# Designing a minibinder for an Rrf2 family regulator

The target is an Rrf2 family transcriptional regulator from Desulfovibrionaceae, or possibly one domain of it.

Target sequence: MKLTTRSRYGTRMILDMALHGQNGPVRIKDIAARQGVSVKYLEKLVRDLKEAGFVRSRRGPRGGHELDKPLDAISVGAIVRALEGDLSLVECADEAGPCPRQADCLTRGVWMEAARAMHEKLDSITLADLVAGATGCALGANAEPVAI

Starting binder, 68 residues in three helices: SPAERIVDLYLSFMNSEAVFQETRQEAIRIRRAQRGGDDDEDEDEDEEAIFAITDELFNARFAARFLQ

Predicted starting complex, target first:
């Protein structure tokens, strides 16, 4: 199992919508500028996130993208599964059927348990938790509270 | 548990912005070598290819650091 750059920037994009979407939908070009990646790359990720039901688009001069679920209904694990496609904890089960060697199957049991543990950990973290952490840590980790 | 400890190490490694950016820079160098030079300014169009190389290097670096 692996997390990719897709998961990294996809999670950042959803968090960006949560943090910057108070006054309406967020434009992809603004997210791209804040994240330091291309609009073209983020448009690919948005497509997957819309298909998964996390994001919706709005047309018009005040259009853009916004979250389509409550913050506490979006887990980091769910975002990762939506972006990694056919999310598999271990590719052995998808490809080979029976394991070709018994010793490799036994060591894969440890990796399957680690993969399961990672998904459980990520599923325990919601977008609401990330937003609260950013706000609550504004005095420490993320920057001073902005008097806006 | 050992599985949870491996997960904690992996997530800590994957969350490191410094490691990510160092790995991305190496991926850029590899991609540039694949094209025979760095004079073509298609880095925005190459971005997805560079991220694919970044992902492979990132997993290799984790394995080399923590699984050896």
């Amino acid at each position: 199992m692996k997390l990719t750059t897709r998961s990294r920037y996809g999670t950042r994009m959803i968090l960006d919508m949560a943090l910057h979407g108070q006054n309406g939908p967020v434009r992809i070009k603004d997210i791209a500028a804040r994240q330091g990646v291309s609009v073209k790359y983020l448009e690919k990720l948005v497509r997957d996130l819309k298909e998964a039901g996390f994001v919706r688009s709005r047309r018009g001069p005040r259009g853009g993208h916004e979250l389509d679920k409550p913050l506490d209904a979006i887990s980091v694990g769910a975002i990762v599964r939506a972006l990694e496609g056919d999310l598999s904890l271990v590719e052995c089960a998808d490809e080979a059927g029976p394991c070709p060697r018994q010793a490799d199957c036994l060591t894969r049991g440890v990796w399957m348990e680690a993969a399961r543990a990672m998904h459980e950990k990520l599923d325990s973290i919601t977008l609401a938790d990330l937003v609260a952490g950013a706000t609550g840590c504004a005095l420490g980790a993320n920057a001073e509270p902005v008097a806006i | 548990s050992p599985a949870e400890r491996i997960v904690d190490l992996y997530l800590s490694f994957m969350n490191s912005e410094a490691v990510f950016q160092e790995t991305r820079q190496e991926a850029i160098r590899i991609r540039r070598a694949q094209r025979g030079g760095d004079d073509d300014e298609d880095e925005d169009e190459d971005e997805e290819a560079i991220f694919a190389i970044t992902d492979e290097l990132f997993n290799a670096r984790f394995a080399a650091r923590f699984l050896q």

The site includes the target's opening residues (M1 to T4), the following helix (T5, R8, Y9, R12), a patch from G36 to K44, and a helical face from V110 to L122. All structures and outcomes here are computer predictions, not measurements. Each variant is built on the running best, initially the starting design, and compared with it.

## Q25R+A33E

Binder residues Q25 and A33 lie in helix 2, neither in steady contact with the target. If Q25R+A33E were the only difference from the running best, would predicted binding remain the same?

Result: Yes, it would stay about the same. Neither new side chain engages the target, which probably explains why the added charges go unnoticed. The starting design stays.

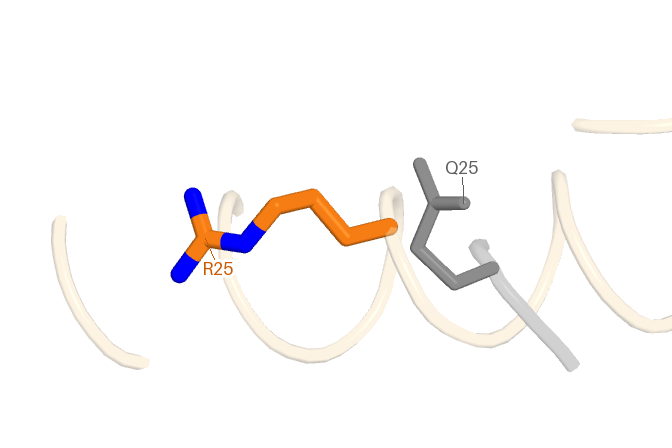
Q25R, with no target residue near enough to draw; close-ups show the old side chain in gray, the new in orange and any target residues in blue. Here and below, any dashes link polar atoms that lie close in one sampled model; the description keeps to bonds found in a majority of the models.

## F20Y

The binder's F20, in helix 2, rests against target residues T5, R8 and Y9. Would F20Y leave the binder binding any differently in the model?

Result: Yes, it is predicted to bind far more strongly. Y20 keeps those contacts and adds a hydrogen bond to T5. Elsewhere, the binder's Q21 and R24 gain hydrogen bonds to the target's Y9, and its N15 bonds to the backbone of the target's I148. The ring likely preserves the fit while the hydroxyl anchors helix 2. F20Y is carried forward.

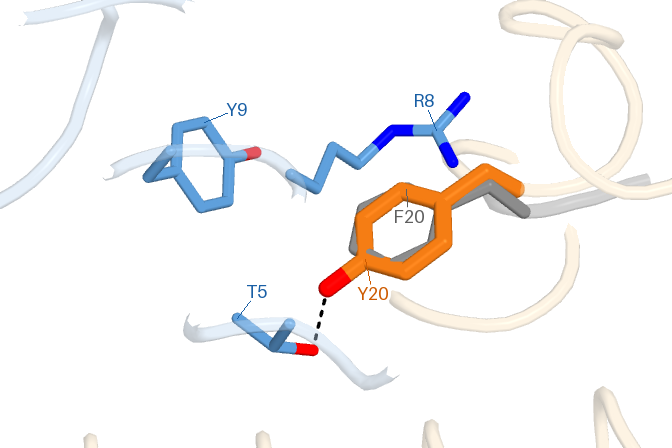
F20Y beside target residues T5, R8 and Y9.

## P2R

The binder's P2, at the start of helix 1, has no lasting contact with the target. Is P2R expected to increase affinity?

Result: No; essentially no change is expected. Arginine finds no partner either, so this position seems to lie outside the interface. The mutation is not kept.

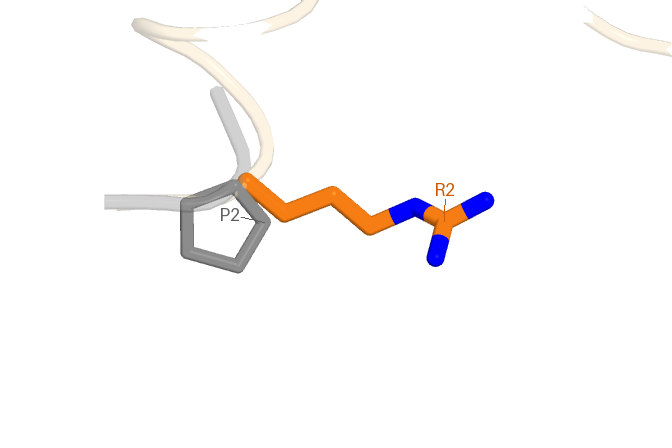
P2R, with no target residue close enough to show.

## Y10E+E17Y

In binder helix 1, Y10 lies against the target's L3 and M118 and hydrogen-bonds to the L3 backbone. In helix 2, E17 forms salt bridges with the target's R8 and R12. Does predicted binding get worse or better with Y10E+E17Y?

Result: Far worse, most likely. The model cannot place the binder with confidence, so no new contacts can be read. A charge among hydrophobic neighbors and the loss of an acid beside arginines are both plausible causes, and this variant cannot separate them. The pair is dropped.

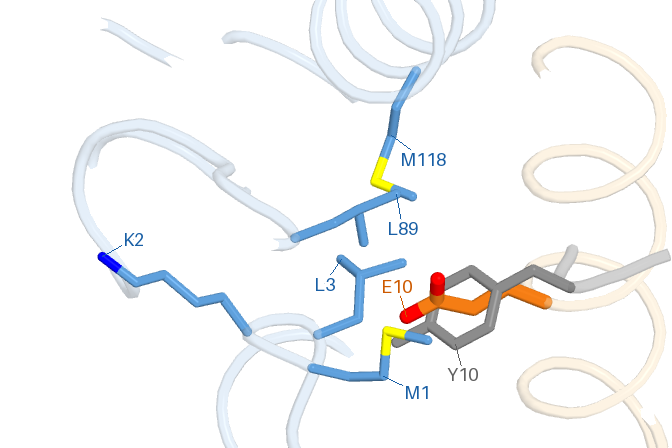
Y10E with target residues M1, K2, L3, L89 and M118.

## N59M

The binder's N59, in helix 3, only grazes the target's K2. Would N59M make the binder better in the prediction?

Result: Probably not; it looks worse. Methionine makes no steady contact. So small a contact hardly explains the decline, though a polar side chain may suit this spot better. N59 stays.

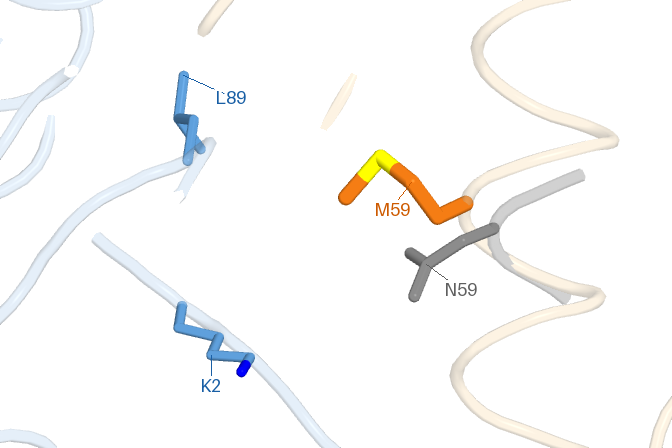
N59M near target residues K2 and L89.

## Y10W+D55L

The binder's Y10 touches the target's L3 and M118 and bonds to the L3 backbone. D55, in helix 3, sits against the target's T4 and T5, hydrogen-bonding to both the side chain and backbone of T5. Say what Y10W+D55L does to the modelled interaction.

Result: It loosens the interaction greatly, leaving no reliable bound arrangement. Tryptophan is bulkier and lacks tyrosine's hydroxyl, while leucine cannot accept aspartate's hydrogen bonds. Either could be responsible, and neither is kept.

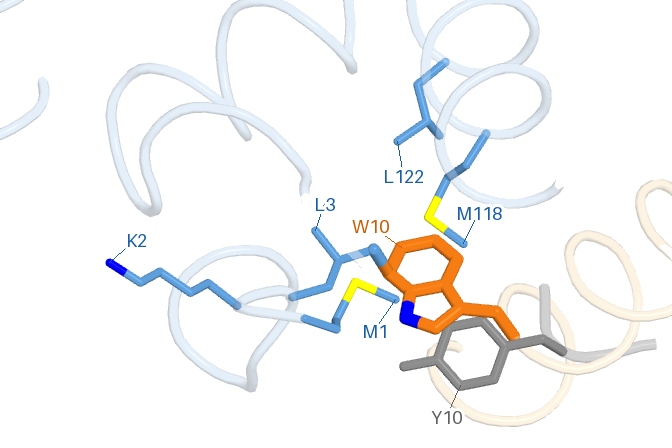
Y10W among target residues M1, K2, L3, M118 and L122.

## Y20Q

The binder's Y20 hydrogen-bonds to the target's T5 and lies across T5, R8 and Y9. If Y20Q were the only difference from the running best, would predicted binding remain the same?

Result: No, it would decrease sharply. Q20 touches and hydrogen-bonds to R8 but leaves T5 and Y9. The binder's Y10 and M14 pick up some packing, yet M14 loses its backbone hydrogen bond to R8, E17 its salt bridge to R8, and N15 its bond to the target's I148. Hydrogen bonding apparently cannot replace the ring's broad surface. Y20 stays.

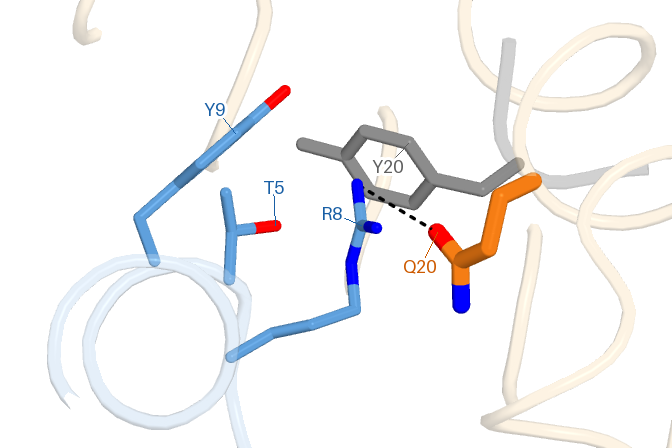
Y20Q beside target residues T5, R8 and Y9.

## E47M+F51K

In binder helix 3, E47 hydrogen-bonds to the side chain and backbone of the target's S38, and F51 nestles among the target's T5, Y9 and Y41. Would E47M+F51K leave the binder binding any differently in the model?

Result: Yes, it is predicted to bind far more weakly, and its placement becomes uncertain. Methionine gives up the polar group that met S38, and lysine puts a charge where a ring met aromatic neighbors. Their shares of the loss are unknown. The running best stands.

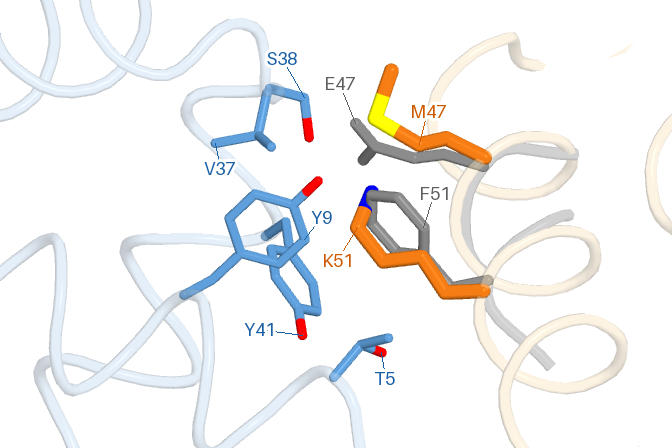
F51K+E47M with target residues T5, Y9, V37, S38 and Y41.

## Y20N+E48W

The binder's Y20 covers the target's T5, R8 and Y9 and bonds to T5, while E48, in helix 3, lies against the target's K44 in a salt bridge. Is Y20N+E48W expected to increase affinity?

Result: No; a large decrease is expected, and the model settles on no dependable complex. Given Y20Q, losing the ring may be enough, but the removal of the acid facing K44 could contribute. Both are discarded.

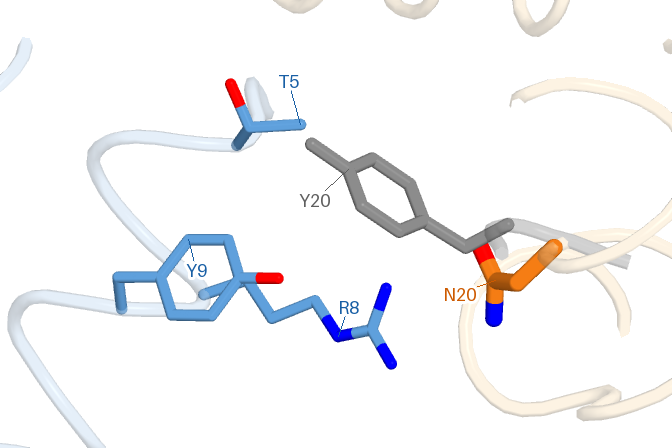
Y20N beside target residues T5, R8 and Y9.

## E17R+F58Y

The binder's E17 pairs with the target's R8 and R12, and F58, in helix 3, brushes R8. Does predicted binding get worse or better with E17R+F58Y?

Result: Much worse, most likely. R17 puts a positive charge close to R12, while Y58 still only brushes R8. The binder's Q21 and R24 lose hydrogen bonds to the target's Y9 and G36 backbone, respectively. Charge reversal is the likelier cause, although it is not tested alone. Neither mutation is kept.

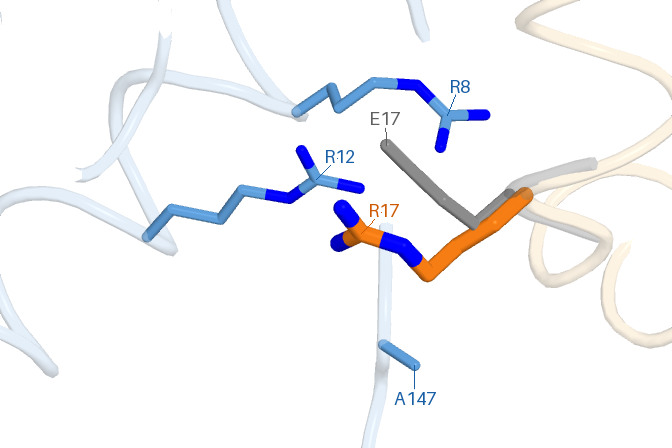
E17R near target residues R8, R12 and A147.

## N15S+N59H

The binder's N15, in helix 1, touches the target's A147 and I148 and bonds to the I148 backbone. N59 just reaches the target's K2. Would N15S+N59H make the binder better in the prediction?

Result: Probably, yes. S15 leaves the target's tail and only skims R8. H59 settles against K2 and hydrogen-bonds to the target's L3 backbone, and the binder's L11 gains contact with the target's M118. Histidine's polar ring plausibly suits this exposed backbone, but the credit belongs to the pair. Both are carried forward, joining F20Y.

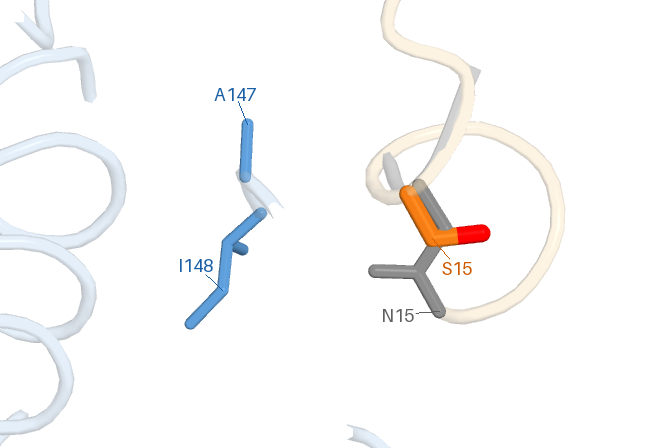
N15S near target residues A147 and I148.

## Y20F+E47Q

The binder's Y20 lies over the target's T5, R8 and Y9 with its hydroxyl bonded to T5, and E47 hydrogen-bonds to the target's S38. Say what Y20F+E47Q does to the modelled interaction.

Result: It loosens the interaction. Q47 preserves the S38 bonds and touches the target's V37, and the binder's L67 reaches the target's W111. F20 keeps the ring contacts but loses the T5 bond, and the binder's Q21 and R24 lose their hydrogen bonds too. This largely mirrors F20Y and points to the hydroxyl, though E47Q may contribute. The pair is dropped.

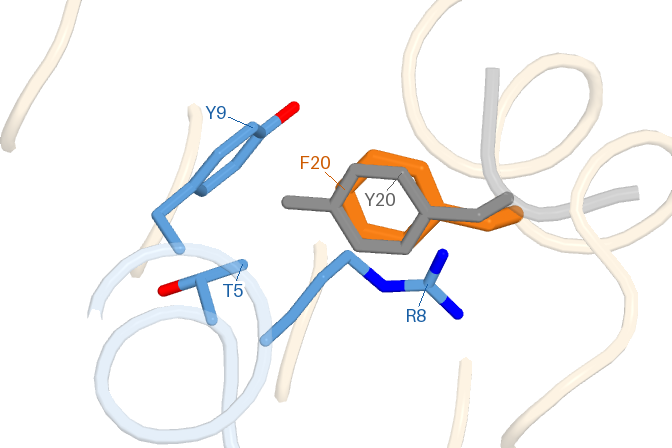
Y20F beside target residues T5, R8 and Y9.

## A63E

The binder's A63, in helix 3, makes no steady target contact. If A63E were the only difference from the running best, would predicted binding remain the same?

Result: Yes, roughly the same. Glutamate also stays clear of the target. The binder's L11 loses contact with the target's M118, at no evident cost. A63 stays.

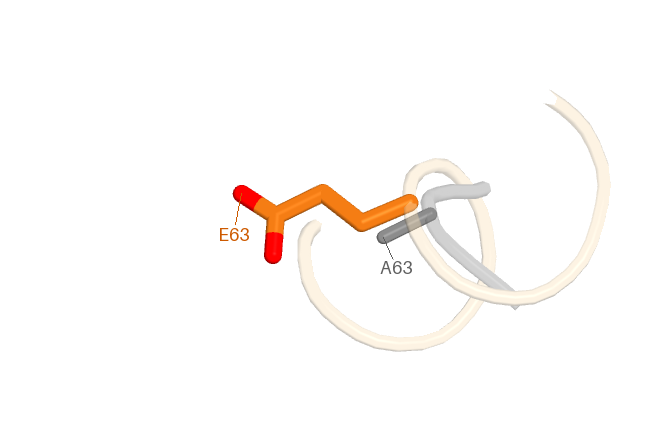
A63E, with no target residue near enough to draw.

## P2R

The binder's P2 is still out of contact, now in a design carrying F20Y+N15S+N59H. Would P2R leave this binder binding any differently in the model?

Result: No, essentially no differently. Arginine again makes no steady contact, consistent with a position away from the interface. P2 stays.

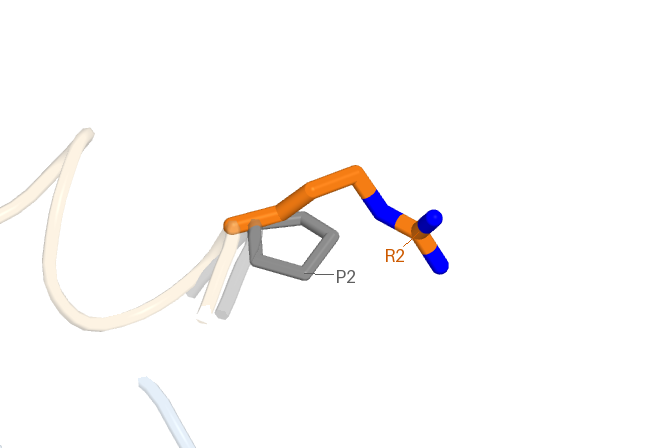
P2R, again with no target residue in range.

## Y20F+E48A

The binder's Y20 contacts the target's T5, R8 and Y9 and bonds to T5, while E48 pairs with the target's K44. Is Y20F+E48A expected to increase affinity?

Result: No; a decrease is expected. F20 retains the packing without the T5 bond, and A48 no longer reaches K44. The binder's Q21 and R24 release the target's Y9, and M14 loses its backbone bond to R8. The missing hydroxyl is again a suspect, so the salt bridge's own worth remains unclear. Neither is kept.

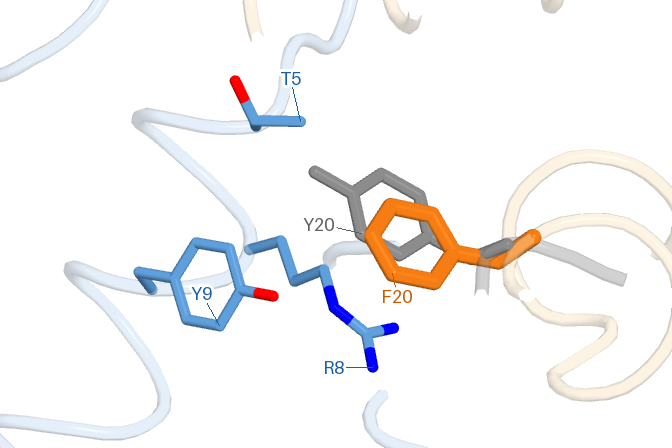
Y20F with target residues T5, R8 and Y9.

## E17F

The binder's E17 forms salt bridges with the target's R8 and R12. Does predicted binding get worse or better with E17F?

Result: Worse, most likely. F17 lies against the target's R8, Y9 and R12, but a neutral ring cannot balance the arginines' charge. This single mutation suggests that charge pairing matters more here than added surface, in keeping with the variants containing E17Y and E17R. E17 stays.

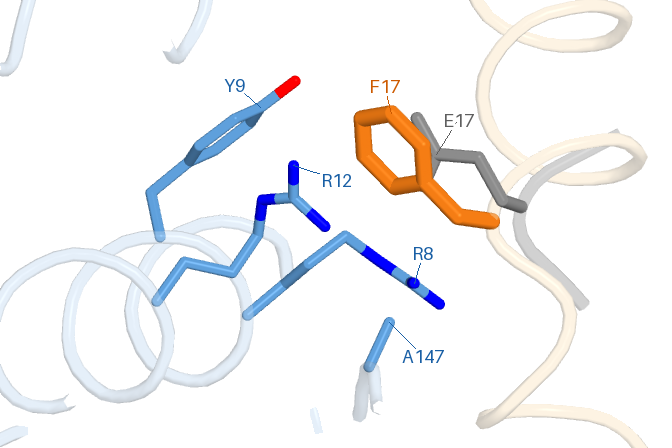
E17F among target residues R8, Y9, R12 and A147.

## E4I+H59M

The binder's E4, in helix 1, sits near a like charge, the target's E113. H59 touches the target's K2 and bonds to the L3 backbone. Would E4I+H59M make the binder better in the prediction?

Result: Probably not; it looks worse. I4 removes the like-charge pairing but scarcely touches the target's A117, M59 has no steady contact, and the binder's D8 loses its salt bridge to the target's K121. Together with N59M, this suggests methionine suits position 59 poorly, though E4I's effect is not isolated. Both are dropped.

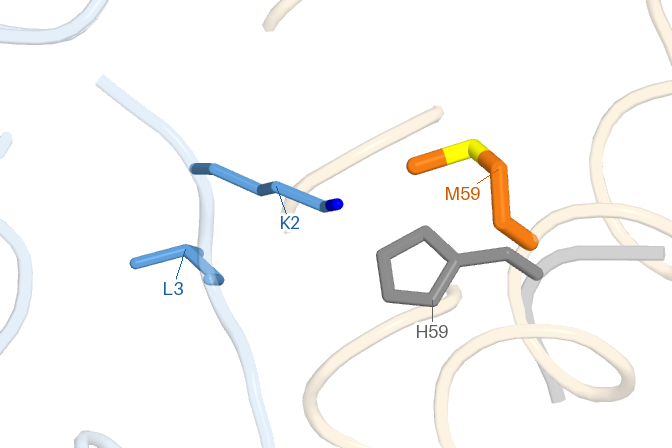
H59M near target residues K2 and L3.

## What this target wants from a binder

The best design overall carries N15S+F20Y+N59H. It is predicted to bind far better than the start, with a confidently modelled interface.

Final sequence: SPAERIVDLYLSFMSSEAVYQETRQEAIRIRRAQRGGDDDEDEDEDEEAIFAITDELFHARFAARFLQ

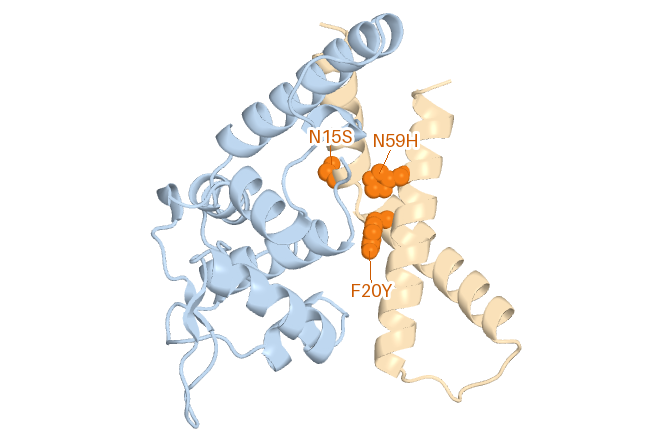
The final complex, with the target pale blue, the binder pale orange and the side chains that differ from the start as orange spheres.

The predictions most clearly favor tyrosine at binder position 20, with a ring to cover the target's T5, R8 and Y9 and a hydroxyl to bond to T5. With it come hydrogen bonds from the binder's Q21 and R24 to Y9. They also favor an acid at position 17, facing the target's R8 and R12. At position 59, histidine reaches the target's K2 and L3 backbone, though its benefit is seen only together with S15.

Mutations made in pairs suggest, less firmly, keeping the binder's Y10 against the target's L3 and M118, an aromatic F51 beside Y9 and Y41, D55 bonded to T5, a hydrogen-bonding side chain at 47 for S38, and E48 opposite K44. The binder's V7 and L11, never mutated, supply hydrophobic contact around the target's M118.

The predictions disfavor losing the ring or hydroxyl at binder position 20, an aromatic or positive residue at 17, and methionine at 59. The mutations tried at 2, 25, 33 and 63, away from the interface, leave predicted binding about the same.